The target is catalase from Gammaproteobacteria.

Target sequence: MTTVLSLPTAPLSTSSTNSPRDTETKSGNNSNERKQLELSQTQIQRHIESHRAVTTQHSSPPNYQYQPLDGALYIVSGDVVFDTSAEPNNPQATLEKAQLIRMASMAPIDPSLQDRNASQQAMMMVTQAKGEINTVSAESLGRHIDVLV

Starting binder sequence: SELDRLLDEDVDVHEQIIEMLENMDKEGMWGGLSEEQREAAREAIRLAREAIAARRRIKEGDPGALEEFLRLMRRWLRAMRRFFSPYLRIPV

In silico complex, binder last:
Amino acid sequence: MTTVLSLPTAPLSTSSTNSPRDTETKSGNNSNERKQLELSQTQIQRHIESHRAVTTQHSSPPNYQYQPLDGALYIVSGDVVFDTSAEPNNPQATLEKAQLIRMASMAPIDPSLQDRNASQQAMMMVTQAKGEINTVSAESLGRHIDVLV
Amino acid sequence: SELDRLLDEDVDVHEQIIEMLENMDKEGMWGGLSEEQREAAREAIRLAREAIAARRRIKEGDPGALEEFLRLMRRWLRAMRRFFSPYLRIPV
């Protein structure tokens, strides 16, 4: 069971754009805050769905956290969880799973530090799975040589 | 020989994992691991180094070194499985 307790830490960026909303001098901060939440929500959803698109089989549904504003709920943070357990007695399947997770970790256009750290962990899983494949082969070959000698 | 190639590839895997784990330590990334994960990483490094030494003894013709290398590999694999969480959470 994965417990996800991410606090919303993503900064809401104030864009220096020339949009009509940004030029209103009488604006209420709720309108500006709503626009920032909508933009951030879109970015969070795209980021998480980019992760999941590479391997739906090995990823959780998105886990989102919400903030209410004006009677609506807005996504302000979220996560995705990958199943990094080894496949029992099937190191080839473990290797393939790890390669998918490694690619999924880096799938968003602008990978975060957390994405890069996850990719490195998946790369260790790839490397370990290759070692298991080779060890199984070495065990079989060594047993065969012992019989022949 | 094919066996020698496979054993040398396993040593390459061991050396890569040692480097990755030690680089994680140097960069302070172990702070996010549980104590059980840290112990598994230390055990994996220890077992990998023992396996590398056993490989050398295989080249020297030491009797029983191949069986020892393969036992060390299996213990190393168990340590690596303890190191990996059953899940990897990526927060946004």

All structures and outcomes described here are computed predictions, and none is a laboratory measurement.

Round 1. What does Lys59Arg do in the binder's second helix?

Prediction: The substitution is neutral, so the starting design remains the baseline. Both side chains are positively charged, and neither keeps a lasting contact with the target.

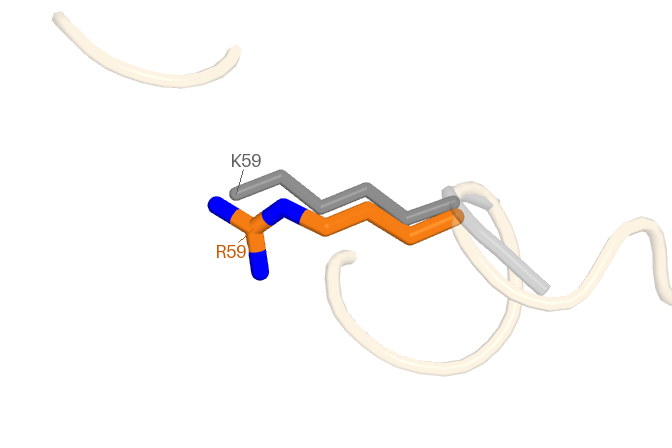
Lys59Arg, with the old side chain gray and the new one orange; target residues, blue in close-ups, are too distant to appear here. Throughout, dashed lines are the polar contacts of just the one model drawn; some don't hold up in repeat predictions, and the text doesn't count them.

Round 2. How does Glu2Phe fare at the start of the binder's first helix?

Prediction: It is deleterious and is dropped. Glutamate rests against target Leu141, whereas phenylalanine finds no stable partner. Contacts shift along the helix, and binder Glu9 and Asp10 lose their hydrogen bonds to target Asn134 and Thr135.

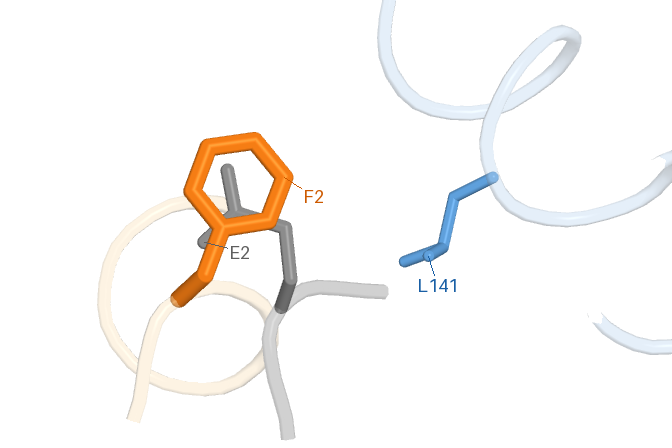
Glu2Phe beside target Leu141.

Round 3. What follows from Phe84Leu + Tyr87Arg, in the binder's loop and adjoining strand?

Prediction: The pair is expected to boost binding and becomes the baseline. Leu84 keeps the contact with target Met124 but trades Met125 for Gln128. Arg87, like tyrosine, lies against target Val81 and makes a backbone hydrogen bond to target Thr84. The binder's third helix gains contacts while its first loses some. Neither substitution can be credited alone.

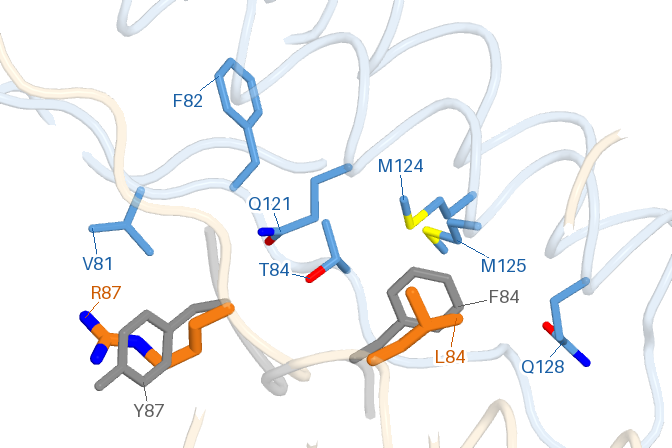
Phe84Leu + Tyr87Arg with target Val81, Thr84, Met124, Met125 and Gln128.

Round 4. Does Leu66Gln matter in the binder's third helix?

Prediction: It is deleterious, and leucine stays. Leucine only grazes target Gly142, and glutamine brushes Ala138, Leu141 and Ile145 as well. Such faint contacts explain little, though an amide may be a poor match for these nonpolar surroundings.

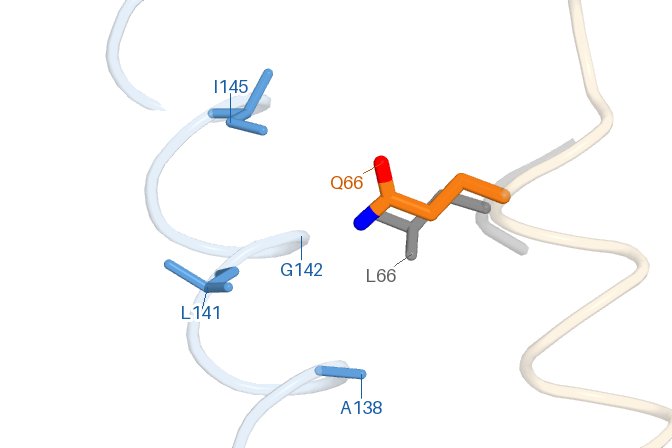
Leu66Gln near target Ala138, Leu141, Gly142 and Ile145.

Round 5. What happens with Asp10Glu + Arg81His, in the binder's first and third helices?

Prediction: Together they are neutral, and the baseline stands. Glu10 still touches target Asn134 and reaches Gly131, but lacks aspartate's hydrogen bond to Asn134. His81 gives up arginine's salt bridge to target Glu132.

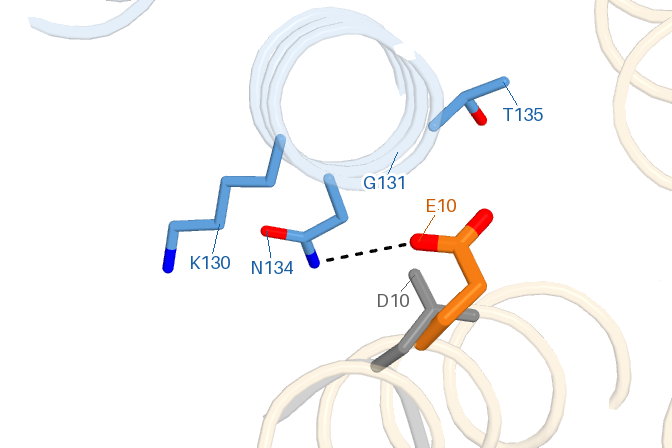
Asp10Glu with target Lys130, Gly131, Asn134 and Thr135.

Round 6. How does the binder's strand respond to Leu88Val?

Prediction: The effect is neutral, so leucine remains. Valine preserves the backbone pairing with target Phe82 and the packing against Thr84, Ala118 and Gln121. A shorter aliphatic side chain apparently suffices.

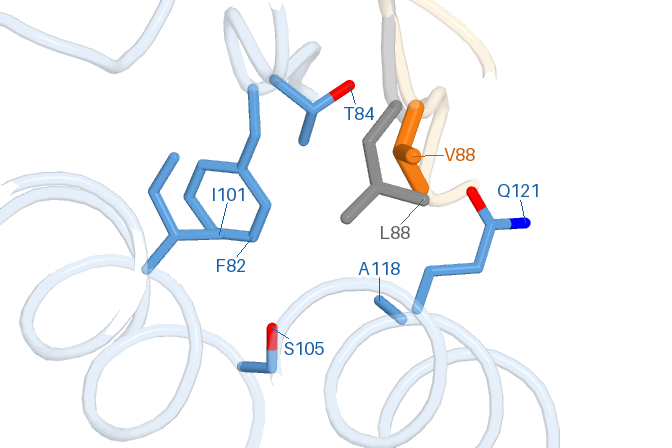
Leu88Val among target Phe82, Thr84, Ala118 and Gln121.

Round 7. What about Arg81Lys in the binder's third helix?

Prediction: Modelled binding is essentially unchanged, and arginine is retained. Lysine keeps the charge but loses the salt bridge to target Glu132, which suggests that this bridge contributes little.

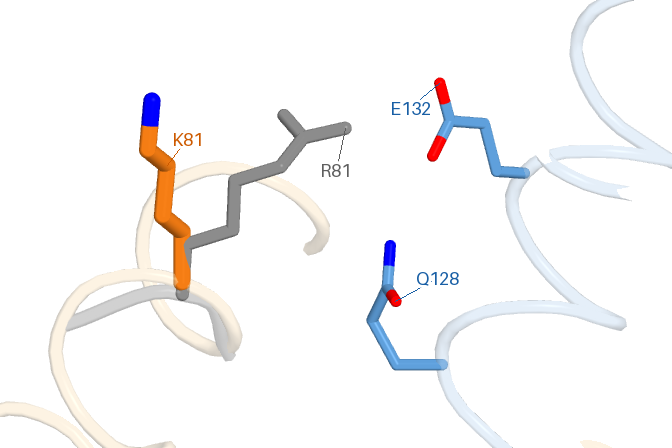
Arg81Lys near target Gln128 and Glu132.

Round 8. What is the effect of Leu70Arg, earlier in the same helix?

Prediction: It is strongly deleterious and is discarded. Leucine sits against target Ala138 and Glu139. Arginine touches only Glu139 and forms no salt bridge despite the opposite charge. Binder Leu6 also loses its packing against target Asn134 and Ala138, so the disturbance seems to spread to the first helix.

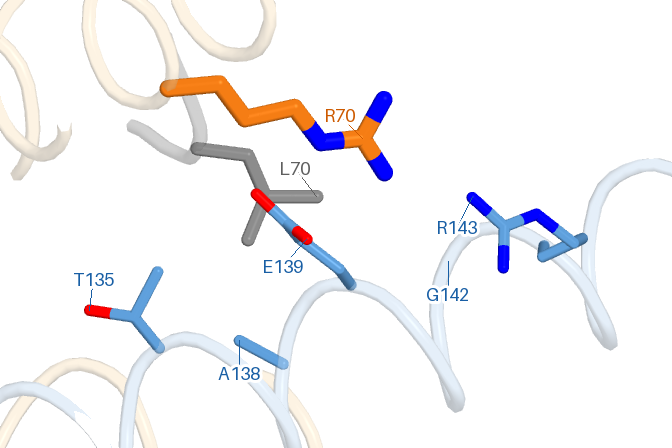
Leu70Arg with target Thr135, Ala138, Glu139 and Arg143.

Round 9. What does Val92Tyr change at the binder's C terminus?

Prediction: It is neutral and is not adopted. Tyrosine keeps valine's contacts with target Ile44 and His47 and the backbone bond to Gly78. It leaves target Ile48, reaches Ser112 and hydrogen-bonds to Gln43, while binder Asp10 loses its bond to target Asn134. These gains and losses may cancel.

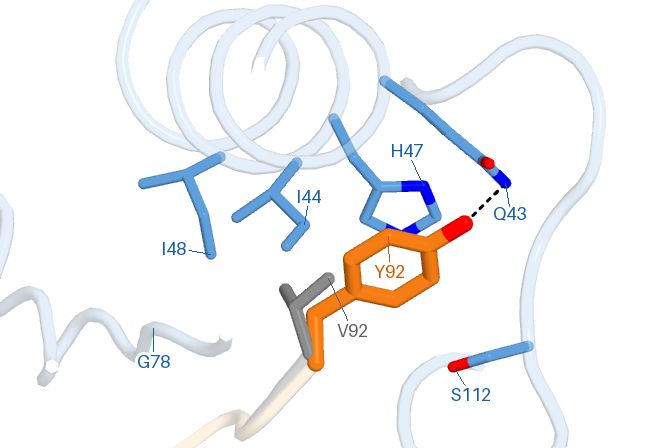
Val92Tyr among target Gln43, Ile44, His47, Ile48, Gly78 and Ser112.

Round 10. How does Leu77Phe + Leu84Lys fare in the binder's third helix and following loop?

Prediction: The pair is expected to diminish binding sharply, and both leucines stay. Phe77 adds target Gly131 to leucine's contacts with Gln128, Glu132 and Thr135, while binder Met73 and Trp76 lose touch with that glycine. Lys84 leaves target Met124 and Gln128 for Met125 and a hydrogen bond to the Thr84 backbone. Crowding by the ring, a charge beside methionine, or both could be responsible.

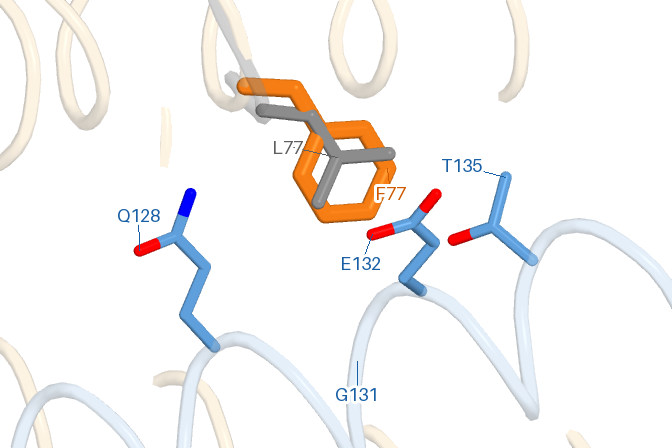
Leu77Phe facing target Gln128, Gly131, Glu132 and Thr135.

Round 11. What comes of Trp76Leu + Pro91Leu, in the binder's third helix and strand?

Prediction: The combination is neutral and leaves the baseline in place. Leu76 lacks tryptophan's contacts with target Gln128 and Gly131. Leu91 replaces proline's packing against target Gln114 with a backbone hydrogen bond. Either change could be masking the other.

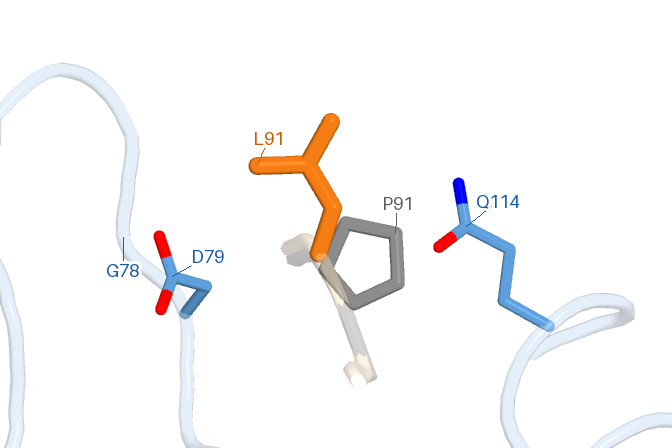
Pro91Leu near target Gly78, Asp79 and Gln114.

Round 12. Does Met24Tyr make a difference in the binder's first helix?

Prediction: It is neutral, and methionine is kept. Both side chains lean on target Met124, so the ring seems to offer no advantage over the flexible chain.

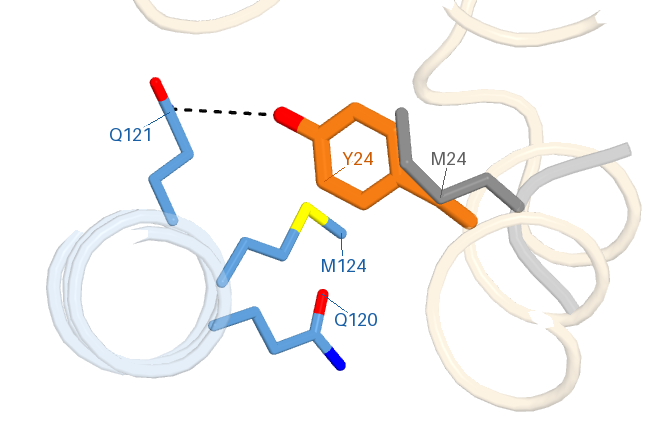
Met24Tyr beside target Gln120, Gln121 and Met124.

Round 13. What does Leu88Ile do in the binder's strand?

Prediction: The outcome is neutral, with no change of baseline. Isoleucine retains the backbone bond to target Phe82 and the contacts with Thr84, Ala118 and Gln121. Taken with valine, this suggests that the exact aliphatic shape matters little here.

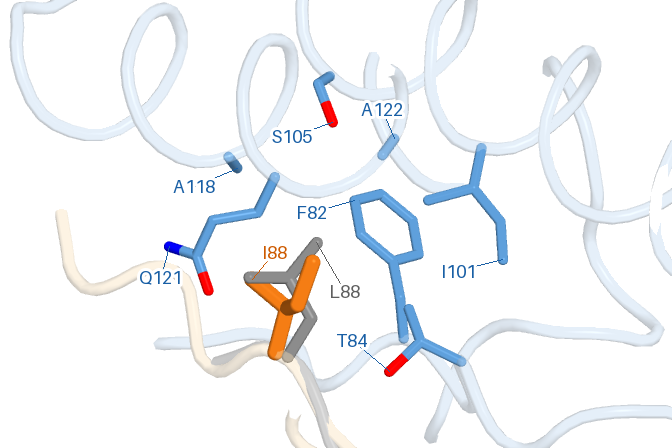
Leu88Ile among target Phe82, Thr84, Ala118 and Gln121.

Round 14. How does Trp76Phe affect the binder's third helix?

Prediction: It is beneficial and joins Leu84 and Arg87 in the baseline. Tryptophan touches target Gln128 and Gly131, while phenylalanine has no persistent target contact. The gains lie in the binder's first helix: Leu3 meets target Ala138, the Leu6 backbone bonds to target Asn134, and Asp10 bonds to target Thr135. A smaller ring may let the helices settle better against the target, though this is an inference.

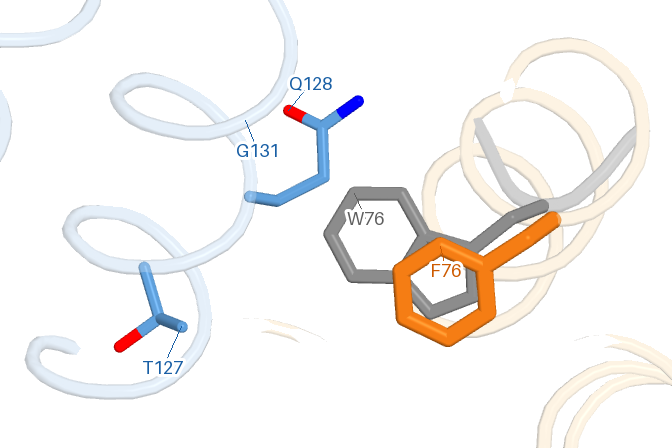
Trp76Phe near target Thr127, Gln128 and Gly131.

Round 15. What results from Leu70Asn in that same binder helix?

Prediction: The substitution diminishes computed binding and is set aside. Asparagine touches target Glu139 just as leucine does, so the contacts do not explain the loss. Since arginine also fares poorly, this position probably prefers a nonpolar side chain.

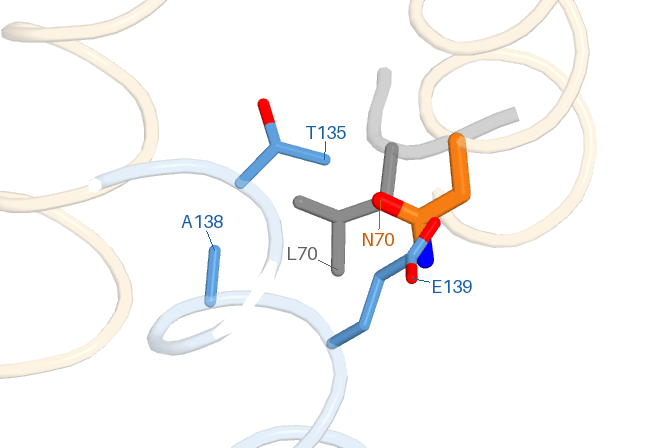
Leu70Asn with target Thr135, Ala138 and Glu139.

Round 16. What happens with Leu3Glu + Met73Phe, in the binder's first and third helices?

Prediction: This pair is highly deleterious, and the baseline holds. Leu3 nestles against target Ala138 and Leu141, whereas glutamate only skims Leu141. Phe73 keeps methionine's contacts with target Gly131 and Thr135. Lost hydrophobic packing at position 3 is a plausible cause, but the effect of the rigid ring cannot be separated from it.

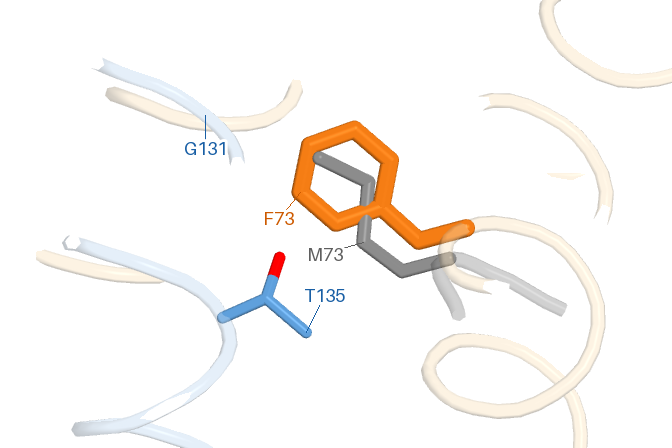
Met73Phe facing target Gly131 and Thr135.

Round 17. How does Glu2Arg + Leu84Phe fare, in the binder's first helix and the loop before its strand?

Prediction: Expected binding is greatly diminished, and neither substitution is kept. Arg2 still touches target Leu141, and Phe84 still meets target Met124, Met125 and Gln128, so their own contacts offer no explanation. Elsewhere, binder Leu77 loses a backbone bond to target Gln128 and its contact with Gly131. The charge reversal and the restored ring could each contribute.

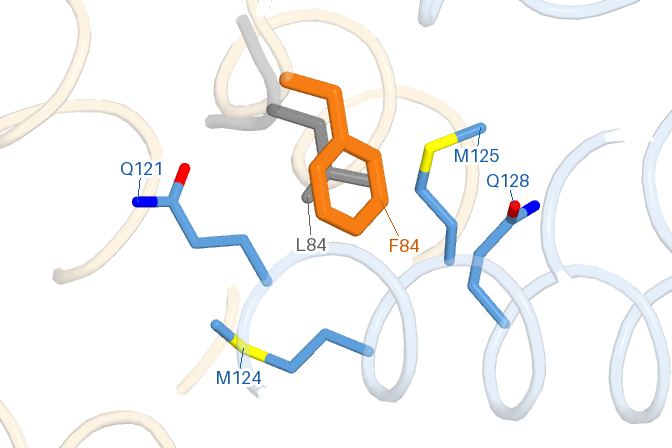
Leu84Phe among target Gln121, Met124, Met125 and Gln128.

The best design overall carries Trp76Phe + Phe84Leu + Tyr87Arg and is predicted to bind far better than the starting design.

Final binder sequence: SELDRLLDEDVDVHEQIIEMLENMDKEGMWGGLSEEQREAAREAIRLAREAIAARRRIKEGDPGALEEFLRLMRRFLRAMRRFLSPRLRIPV

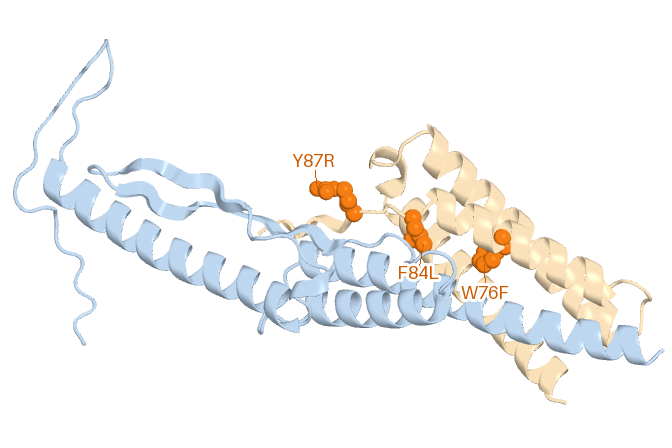
The final complex, with the target pale blue, the binder pale orange and the side chains changed by Trp76Phe + Phe84Leu + Tyr87Arg as orange spheres.

The predictions favor a binder that lays two helices along the target helix from Met123 to Leu141. Nonpolar side chains carry much of this surface: binder Leu3 and Leu6 around target Ala138, binder Met73 and Leu77 over target Gly131, and binder Ile17, Met20, Leu21, Met80 and Phe83 around target Met124. Binder Asp10 adds hydrogen bonds, and binder Arg74 bridges target Glu132 and Glu139. Within the binder, leucine is favored at 66 and 70, and phenylalanine over tryptophan at 76. Leucine also looks preferable at 84, although only paired substitutions support it.

The modelled interface also includes a binder strand and tail whose backbone pairs with target Gly78, Val80 and Phe82. Binder Ile90 supplies hydrophobic packing, and binder Arg89 bridges target Asp79. Binder position 88 accepts leucine, valine or isoleucine, and 92 accepts valine or tyrosine.

On the binder, the predictions argue against polar replacements for Leu66 and Leu70 and against phenylalanine in place of Glu2. From paired substitutions alone, they also suggest caution with charges at 3 and 84, arginine at 2, and phenylalanine at 73, 77 and 84.